# Fitting a minibinder to a HepT family toxin

How does a small protein cover a greasy strip of helical surface when polar and charged groups lie along its edges? That is the problem posed by this site on a Nitrosomonas HepT family RNase toxin, part of a type VII toxin-antitoxin system.

Target sequence: MPPLGKTCCQIKSELLQLNLTRAVQLCIDIGSHILSHTNCPAPQTMGSVFTLLQEASVISSTTSQQLKKAVGFRNIAVHQYEAINWEIVYTISQHSPQDFCRFAQEISRYAGL

Starting binder: MSDEVEFFGDIADRFVEKAKNESEAEEVMELFKLILIAYGIEELLENEESEEDIEEIVEELTRLYVEFRRKLLRKLRRR

Backbone model:
Amino acid sequence: MPPLGKTCCQIKSELLQLNLTRAVQLCIDIGSHILSHTNCPAPQTMGSVFTLLQEASVISSTTSQQLKKAVGFRNIAVHQYEAINWEIVYTISQHSPQDFCRFAQEISRYAGL
Amino acid sequence: MSDEVEFFGDIADRFVEKAKNESEAEEVMELFKLILIAYGIEELLENEESEEDIEEIVEELTRLYVEFRRKLLRKLRRR
Repeated sequence: MPPLGKTCCQIKSELLQLNLTRAVQLCIDIGSHILSHTNCPAPQTMGSVFTLLQEASVISSTTSQQLKKAVGFRNIAVHQYEAINWEIVYTISQHSPQDFCRFAQEISRYAGL
Repeated sequence: MSDEVEFFGDIADRFVEKAKNESEAEEVMELFKLILIAYGIEELLENEESEEDIEEIVEELTRLYVEFRRKLLRKLRRR
């Protein structure tokens, strides 16, 4: 049952936003773990994780670019406390699953999984 | 019978086979969770949702992850 004062569409938007931010954080955590086994310095920002992975040829430039955009969304969603416009959440949700799956595939290939 | 359940089962089995220590186990747990979340986002977008449909998606993803984690921990314990 949805909370009082929320529609099913609002609940859907909040769930998408939550899962998008969780997915981005997982990508950062996975990437940081990979980098910890290299001689690279610790990344200075969340986005630099993906730059360093790309430079090490762990992930493609496409995956790096898309995940850096996803970090921007995650930072807004986590730190601003503002309800993000449904149109923005919807648009990102249409493309981000492919980016997350491509990242997982590229990491798996690199790690021999 | 859902092709998605079989597909994720195959992925889970491969990850369980490949992980040989706690570090690799943590890595495959995060990777499998990411894959399931990506699927969940796609399912949430495609459903004309009732609350029941949303709950069903969450329950299925939870079951898939729990089964994966159980298999993985069982393998590492046998080492």

The 79-residue binder has three helices and meets the toxin mainly through the second. All structures and binding effects here are computed rather than measured, so they may be mistaken. Replacements are always in the binder, and each mutant is compared with the baseline, the best design so far. Only a mutant that improves on it is carried forward.

## The second helix and its following loop

True or false: the mutant combining R14I, I41V and E49A binds about as well as the starting design?

Prediction: False; it binds far worse. Originally, Arg14 hydrogen-bonds to the backbone of target Leu113, and Ile41 nestles among target Leu16, Asn19, Leu20, Ser93 and Pro97. The mutant cannot be placed reliably. Valine may underfill that pocket, but no replacement is tested alone.

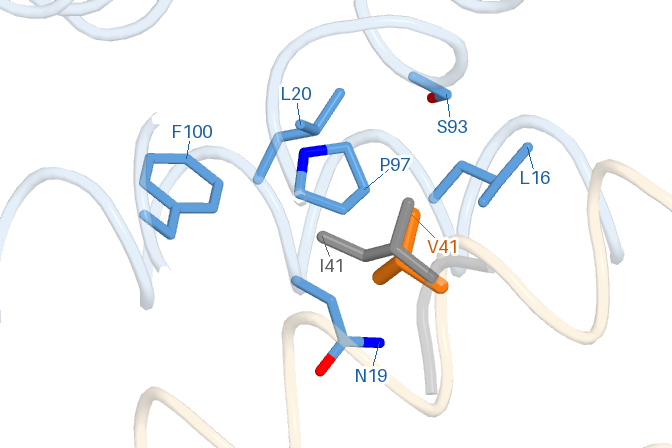
I41V laid onto the baseline pose, with the old side chain gray, the new one orange, and target residues including Leu16, Leu20 and Pro97 blue. Here and below, any dashes link polar atoms that lie close in one sampled model; the text goes by what most predictions agree on, which may be fewer bonds.

Is the I37Q mutant a stronger binder?

Prediction: No, a much weaker one. Ile37 rests against target Asn19, whereas glutamine leaves no dependable binding arrangement. Its amide may shed water without finding compensating hydrogen bonds.

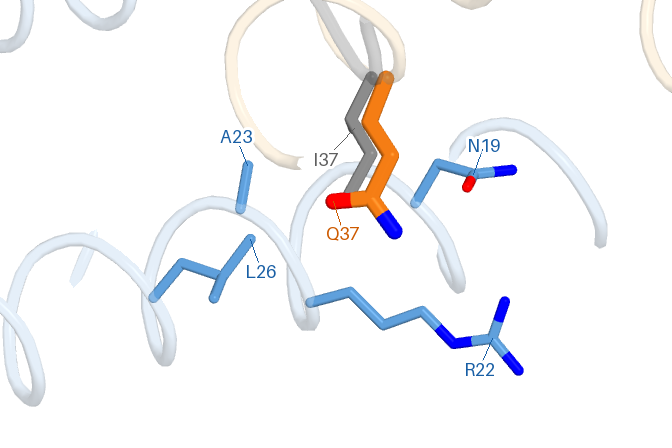
I37Q laid onto the baseline pose beside target Asn19, Arg22, Ala23 and Leu26.

Is V28D favourable or unfavourable for binding?

Prediction: Strongly unfavourable. Val28 meets target Leu113, and with aspartate no convincing complex emerges. A carboxylate is probably costly beside that hydrocarbon side chain.

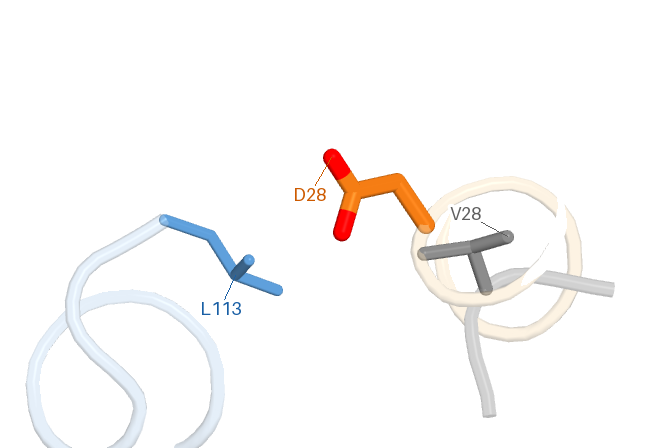
V28D beside target Leu113.

Does E49I bring a gain in affinity?

Prediction: No, it reduces affinity. Loop residue Glu49 only grazes target Cys8 and Lys12. Isoleucine presses against that lysine, but binder Asn47 loses its backbone hydrogen bond to it. This loss, or the missing negative charge, may outweigh the extra packing nearby.

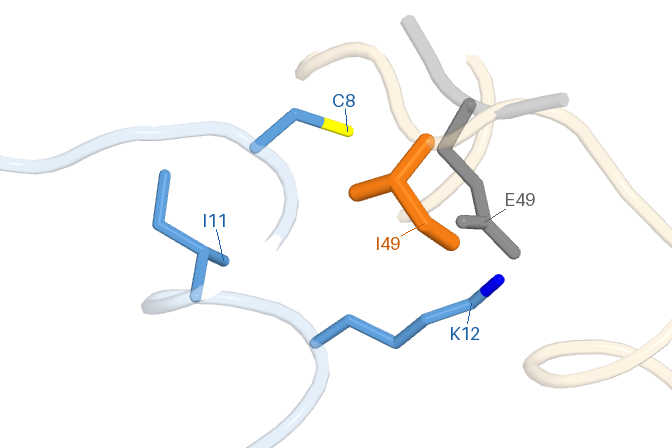
E49I near target Cys8, Ile11 and Lys12.

Would one expect I37N to bind less well than the baseline?

Prediction: Yes, far less well. As with glutamine, replacing the isoleucine beside target Asn19 leaves the binder's placement uncertain. Shortening the amide offers no rescue, which suggests polarity is the trouble.

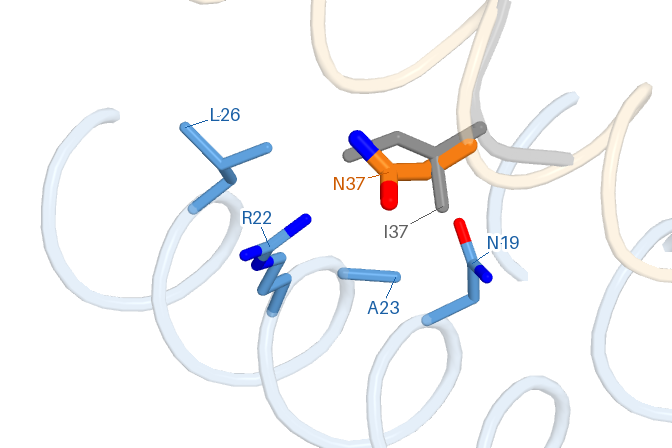
I37N beside target Asn19, Arg22, Ala23 and Leu26.

Can you tell whether I41L, N47Q and E51T together improve affinity?

Prediction: Affinity drops sharply. Leu41 trades target Ser93 for Phe100, Gln47 keeps the backbone bond to target Lys12, and Thr51 gives up target Met1 and Pro2. Binder Ala38 also leaves target Pro97. Leucine's different branching may disturb the fit, though its effect is not isolated.

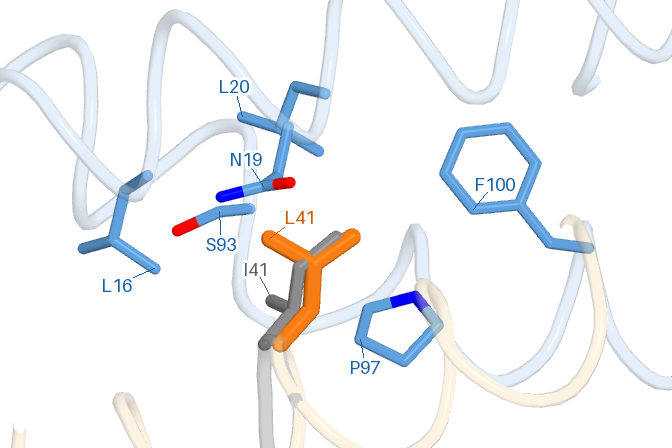
I41L among target Leu16, Leu20, Ser93, Pro97 and Phe100.

## Around target Lys12 and Leu16

True or false: the L44I mutant and the baseline bind about equally?

Prediction: False; the mutant binds better. Near the end of helix 2, Ile44 keeps the backbone bond to target Lys12 and the contact with Leu16, but releases Leu15. Target Leu16 now meets binder Leu45 instead of Ile41. Branching closer to the backbone may let these nonpolar neighbours settle more comfortably. L44I joins the baseline.

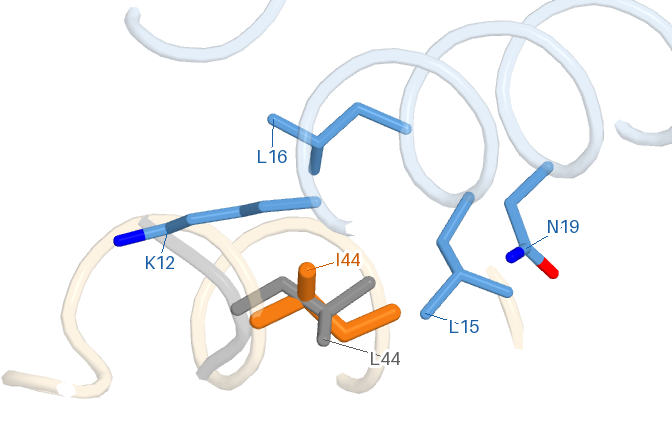
L44I beside target Lys12, Leu15, Leu16 and Asn19.

Does L45F make a stronger binder?

Prediction: No, a weaker one. Phenylalanine retains leucine's target partners, including Leu16, Tyr90, Ser93 and Gln94, so the larger ring reaches nothing new. Distant binder Arg14 loses its bond to target Leu113, but the local contacts do not explain the decline.

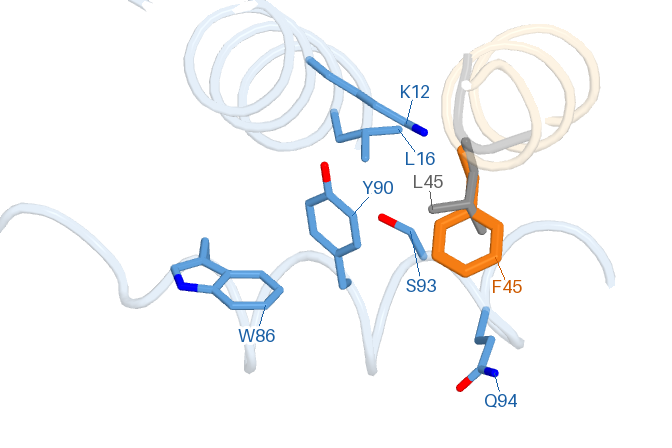
L45F near target Leu16, Trp86, Tyr90 and Gln94.

Is the combination of E42H, I44F and L45I favourable or unfavourable?

Prediction: Very unfavourable. His42 preserves the contact with target Pro97, but binder positions 44, 45 and 47 lose their backbone bonds to target Lys12, and Ile45 misses target Gln94. Altered bulk and branching may jointly unseat this end of the helix.

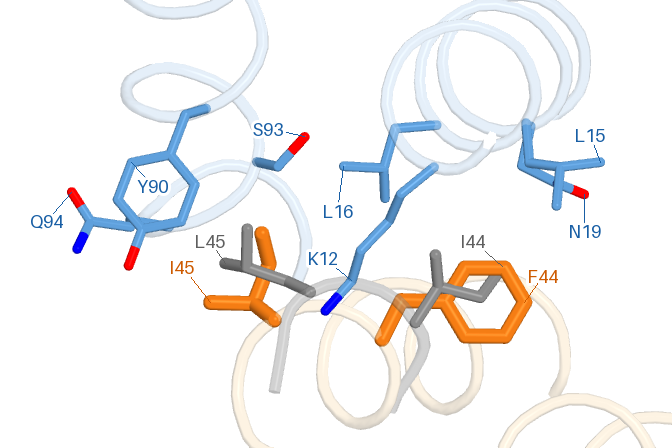
L45I and I44F near target Lys12, Leu16, Tyr90 and Gln94.

## Around target His33, and away from the interface

Does S23A raise affinity?

Prediction: No, affinity is essentially unchanged. At the start of helix 2, Ser23 only skims target His33 and His37, and alanine makes no lasting contact. Binder Glu27 also loses its hold on target His33, apparently at little cost.

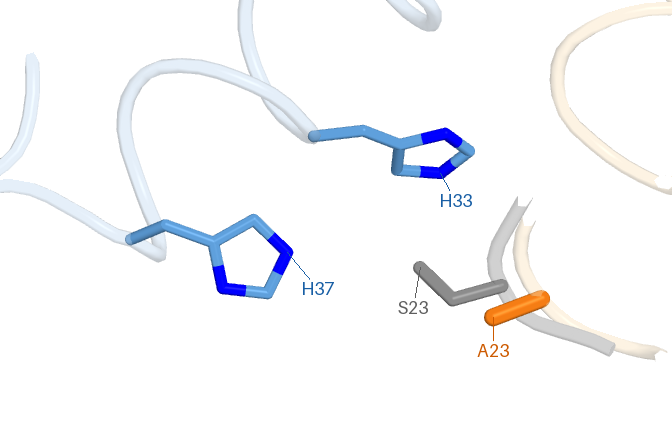
S23A near target His33 and His37.

Should we anticipate weaker binding from A12G, E27L and V58Q together?

Prediction: No, better binding. Glu27 hydrogen-bonds to target His33, whereas Leu27 lies against that histidine and reaches target Ile34, Ile107 and Leu113. Covering this hydrophobic patch plausibly explains the gain, since binder positions 12 and 58 make no steady target contact, but E27L is not tested alone. All three replacements join the baseline.

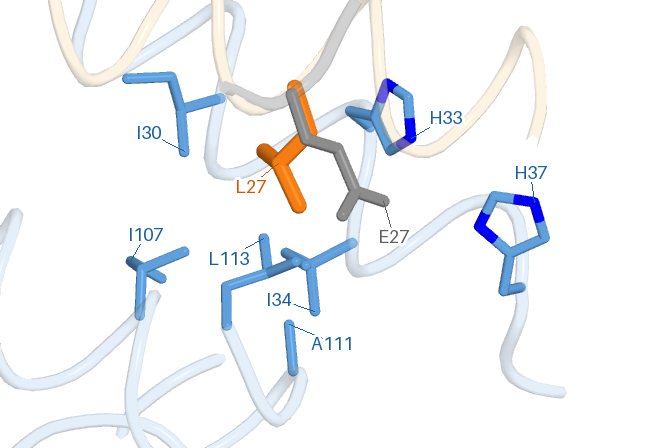
E27L among target His33, Ile34, Ile107 and Leu113.

Could you say whether R79Q improves affinity?

Prediction: Affinity holds steady. Neither arginine nor glutamine at the binder's tail engages the target, so this charge seems dispensable.

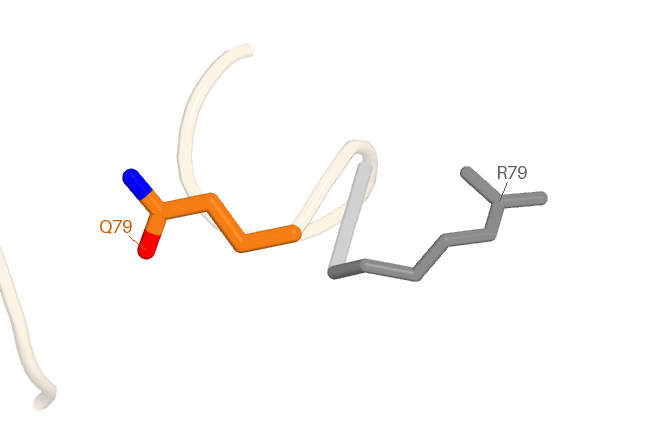
R79Q, with no target residue close enough to draw.

True or false: E26R leaves binding about where it is?

Prediction: True. Glu26, on helix 2, hardly reaches target His33, while arginine leans on it and forms a hydrogen bond. That bond may merely replace one with water.

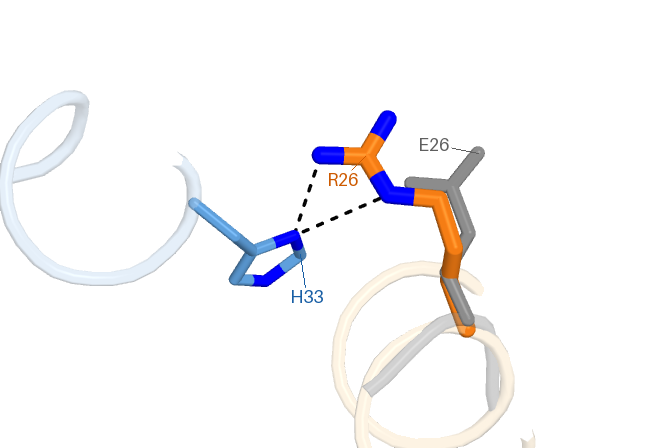
E26R beside target His33.

## The central strip and its flanks

Is the mutant carrying L31I, E42R and E48D a stronger binder?

Prediction: No, it binds about as well. Ile31 loosens leucine's packing against target Ile30, Ala104 and Ile107, while Arg42 stays against target Pro97. In the loop, Asp48 gains a salt bridge to target Lys12. These effects may be small or may cancel.

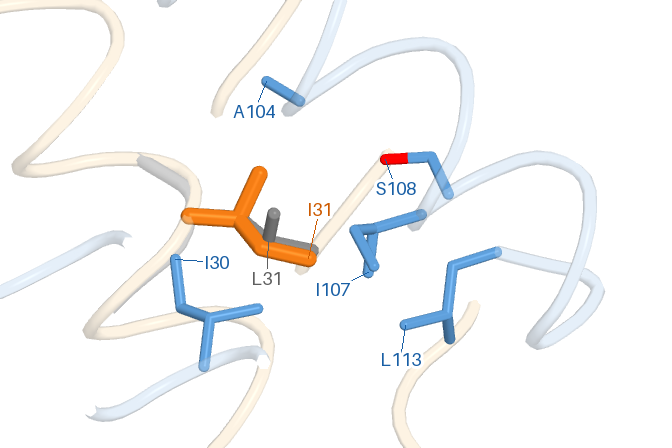
L31I in the combined mutant, near target Ile30, Ala104 and Ile107.

On its own, is L31I favourable or unfavourable?

Prediction: Neither; it looks neutral. Isoleucine keeps target Ile30 but loses Ala104 and Ile107. This tolerance suggests that the previous mutant's salt bridge has no large penalty to offset.

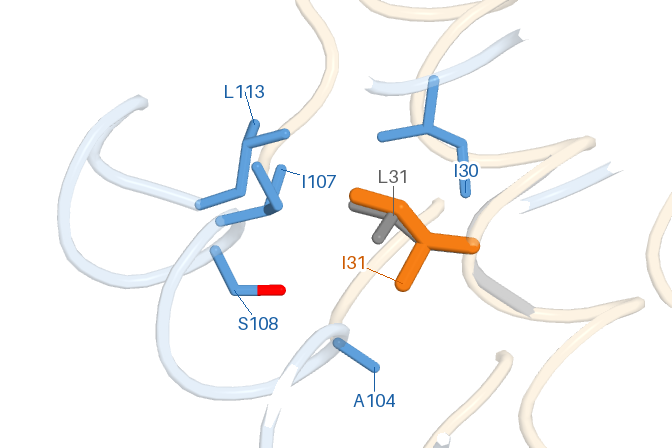
L31I alone, near target Ile30, Ala104 and Ile107.

Is I37G a gain-of-affinity replacement?

Prediction: No, affinity stays about the same. Glycine gives up target Asn19, while binder Leu34 picks up target Ile30. The glutamine and asparagine results therefore seem to reflect an unwelcome amide more than a missing isoleucine, although the baseline differs here.

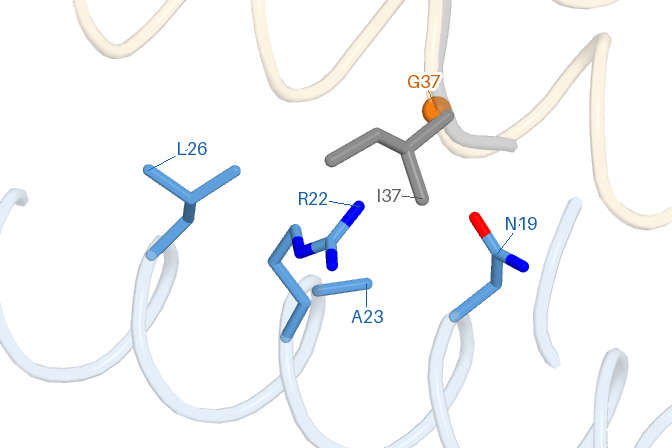
I37G beside target Asn19, Arg22, Ala23 and Leu26.

Would you expect F15Y to weaken binding?

Prediction: No, binding is comparable. Phe15, on helix 1, just brushes target Ser108. Tyrosine hydrogen-bonds to it and touches target Leu113, perhaps only repaying the cost of removing water from its hydroxyl.

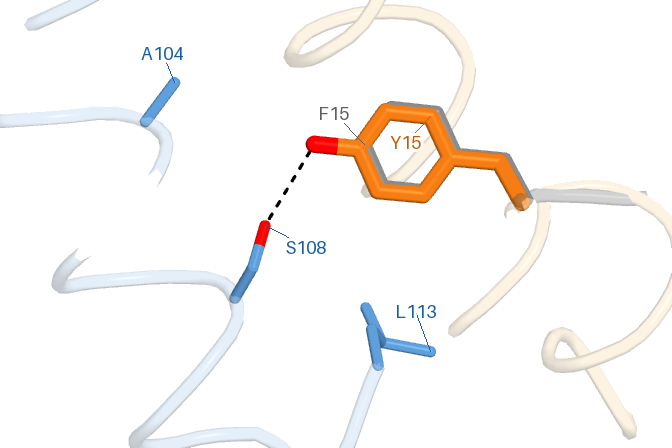
F15Y near target Ala104, Ser108 and Leu113.

Can you judge whether S23A, E30L and K75R together improve affinity?

Prediction: Affinity is steady. Leu30 removes a negative charge near target Asp29 but loses contact with target Leu26, possibly an even trade. Ala23 keeps a backbone bond to target His33 without serine's side-chain bond, and binder position 75 remains off the interface.

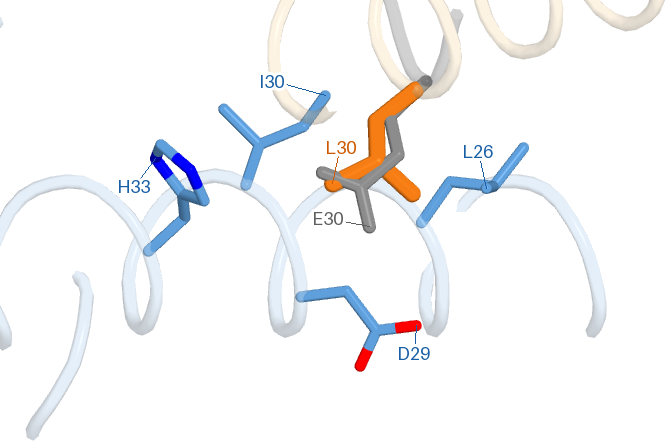
E30L beside target Leu26, Asp29, Ile30 and His33.

True or false: the mutant with L31V, K33M and I41R binds about as well as the baseline?

Prediction: False; it binds far worse. Arg41 hydrogen-bonds to target Ser93 and the Leu16 backbone but abandons isoleucine's packing against Pro97 and Phe100. Val31 loses target Ala104 and Ile107, Met33 keeps target Leu26, and binder Leu27 slips off target Ile34 and Leu113. A charge in a largely nonpolar pocket is a likely culprit, though the blame may be shared.

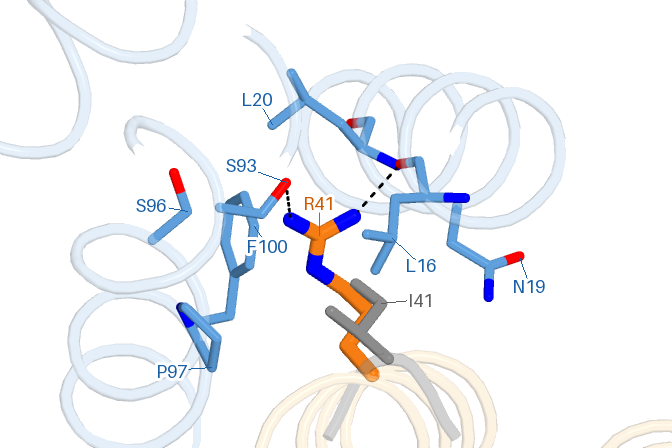
I41R among target Leu16, Leu20, Ser93, Pro97 and Phe100.

## What the target wants from a binder

The design with the best predicted binding carries A12G, E27L, L44I and V58Q.

Final sequence: MSDEVEFFGDIGDRFVEKAKNESEAELVMELFKLILIAYGIEEILENEESEEDIEEIQEELTRLYVEFRRKLLRKLRRR

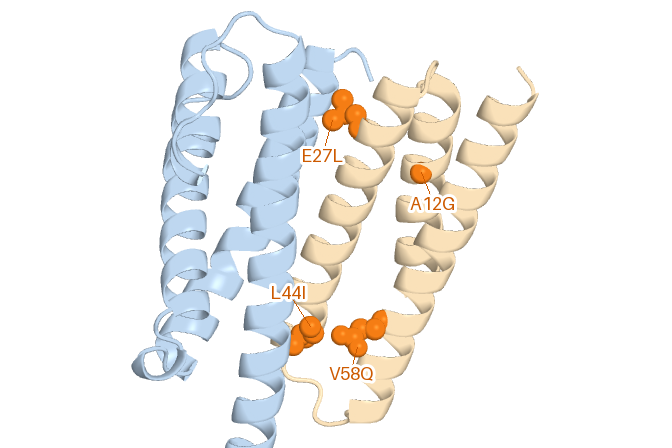
The whole final complex, with the target pale blue, the binder pale orange, and side chains that differ from the start as orange spheres.

The predictions favour a long nonpolar face on binder helix 2. At one end, Leu27 and Val28 cover the patch around target Leu113. Binder Leu31, Leu34, Ile35 and Ala38 line the middle, where position 31 also accepts isoleucine. At the other end, shape appears to matter as much as greasiness, and the preferred binder set is Ile41, Ile44 and Leu45. Every mutant altering Ile41 is predicted to bind far worse, though each carries other replacements too.

The predictions argue against aspartate at binder position 28, amides at 37 and phenylalanine at 45, and less directly against arginine at 41 or phenylalanine at 44. Extra hydrogen bonds or a salt bridge at the rim bring no clear computed gain, so the hydrophobic fit deserves attention first.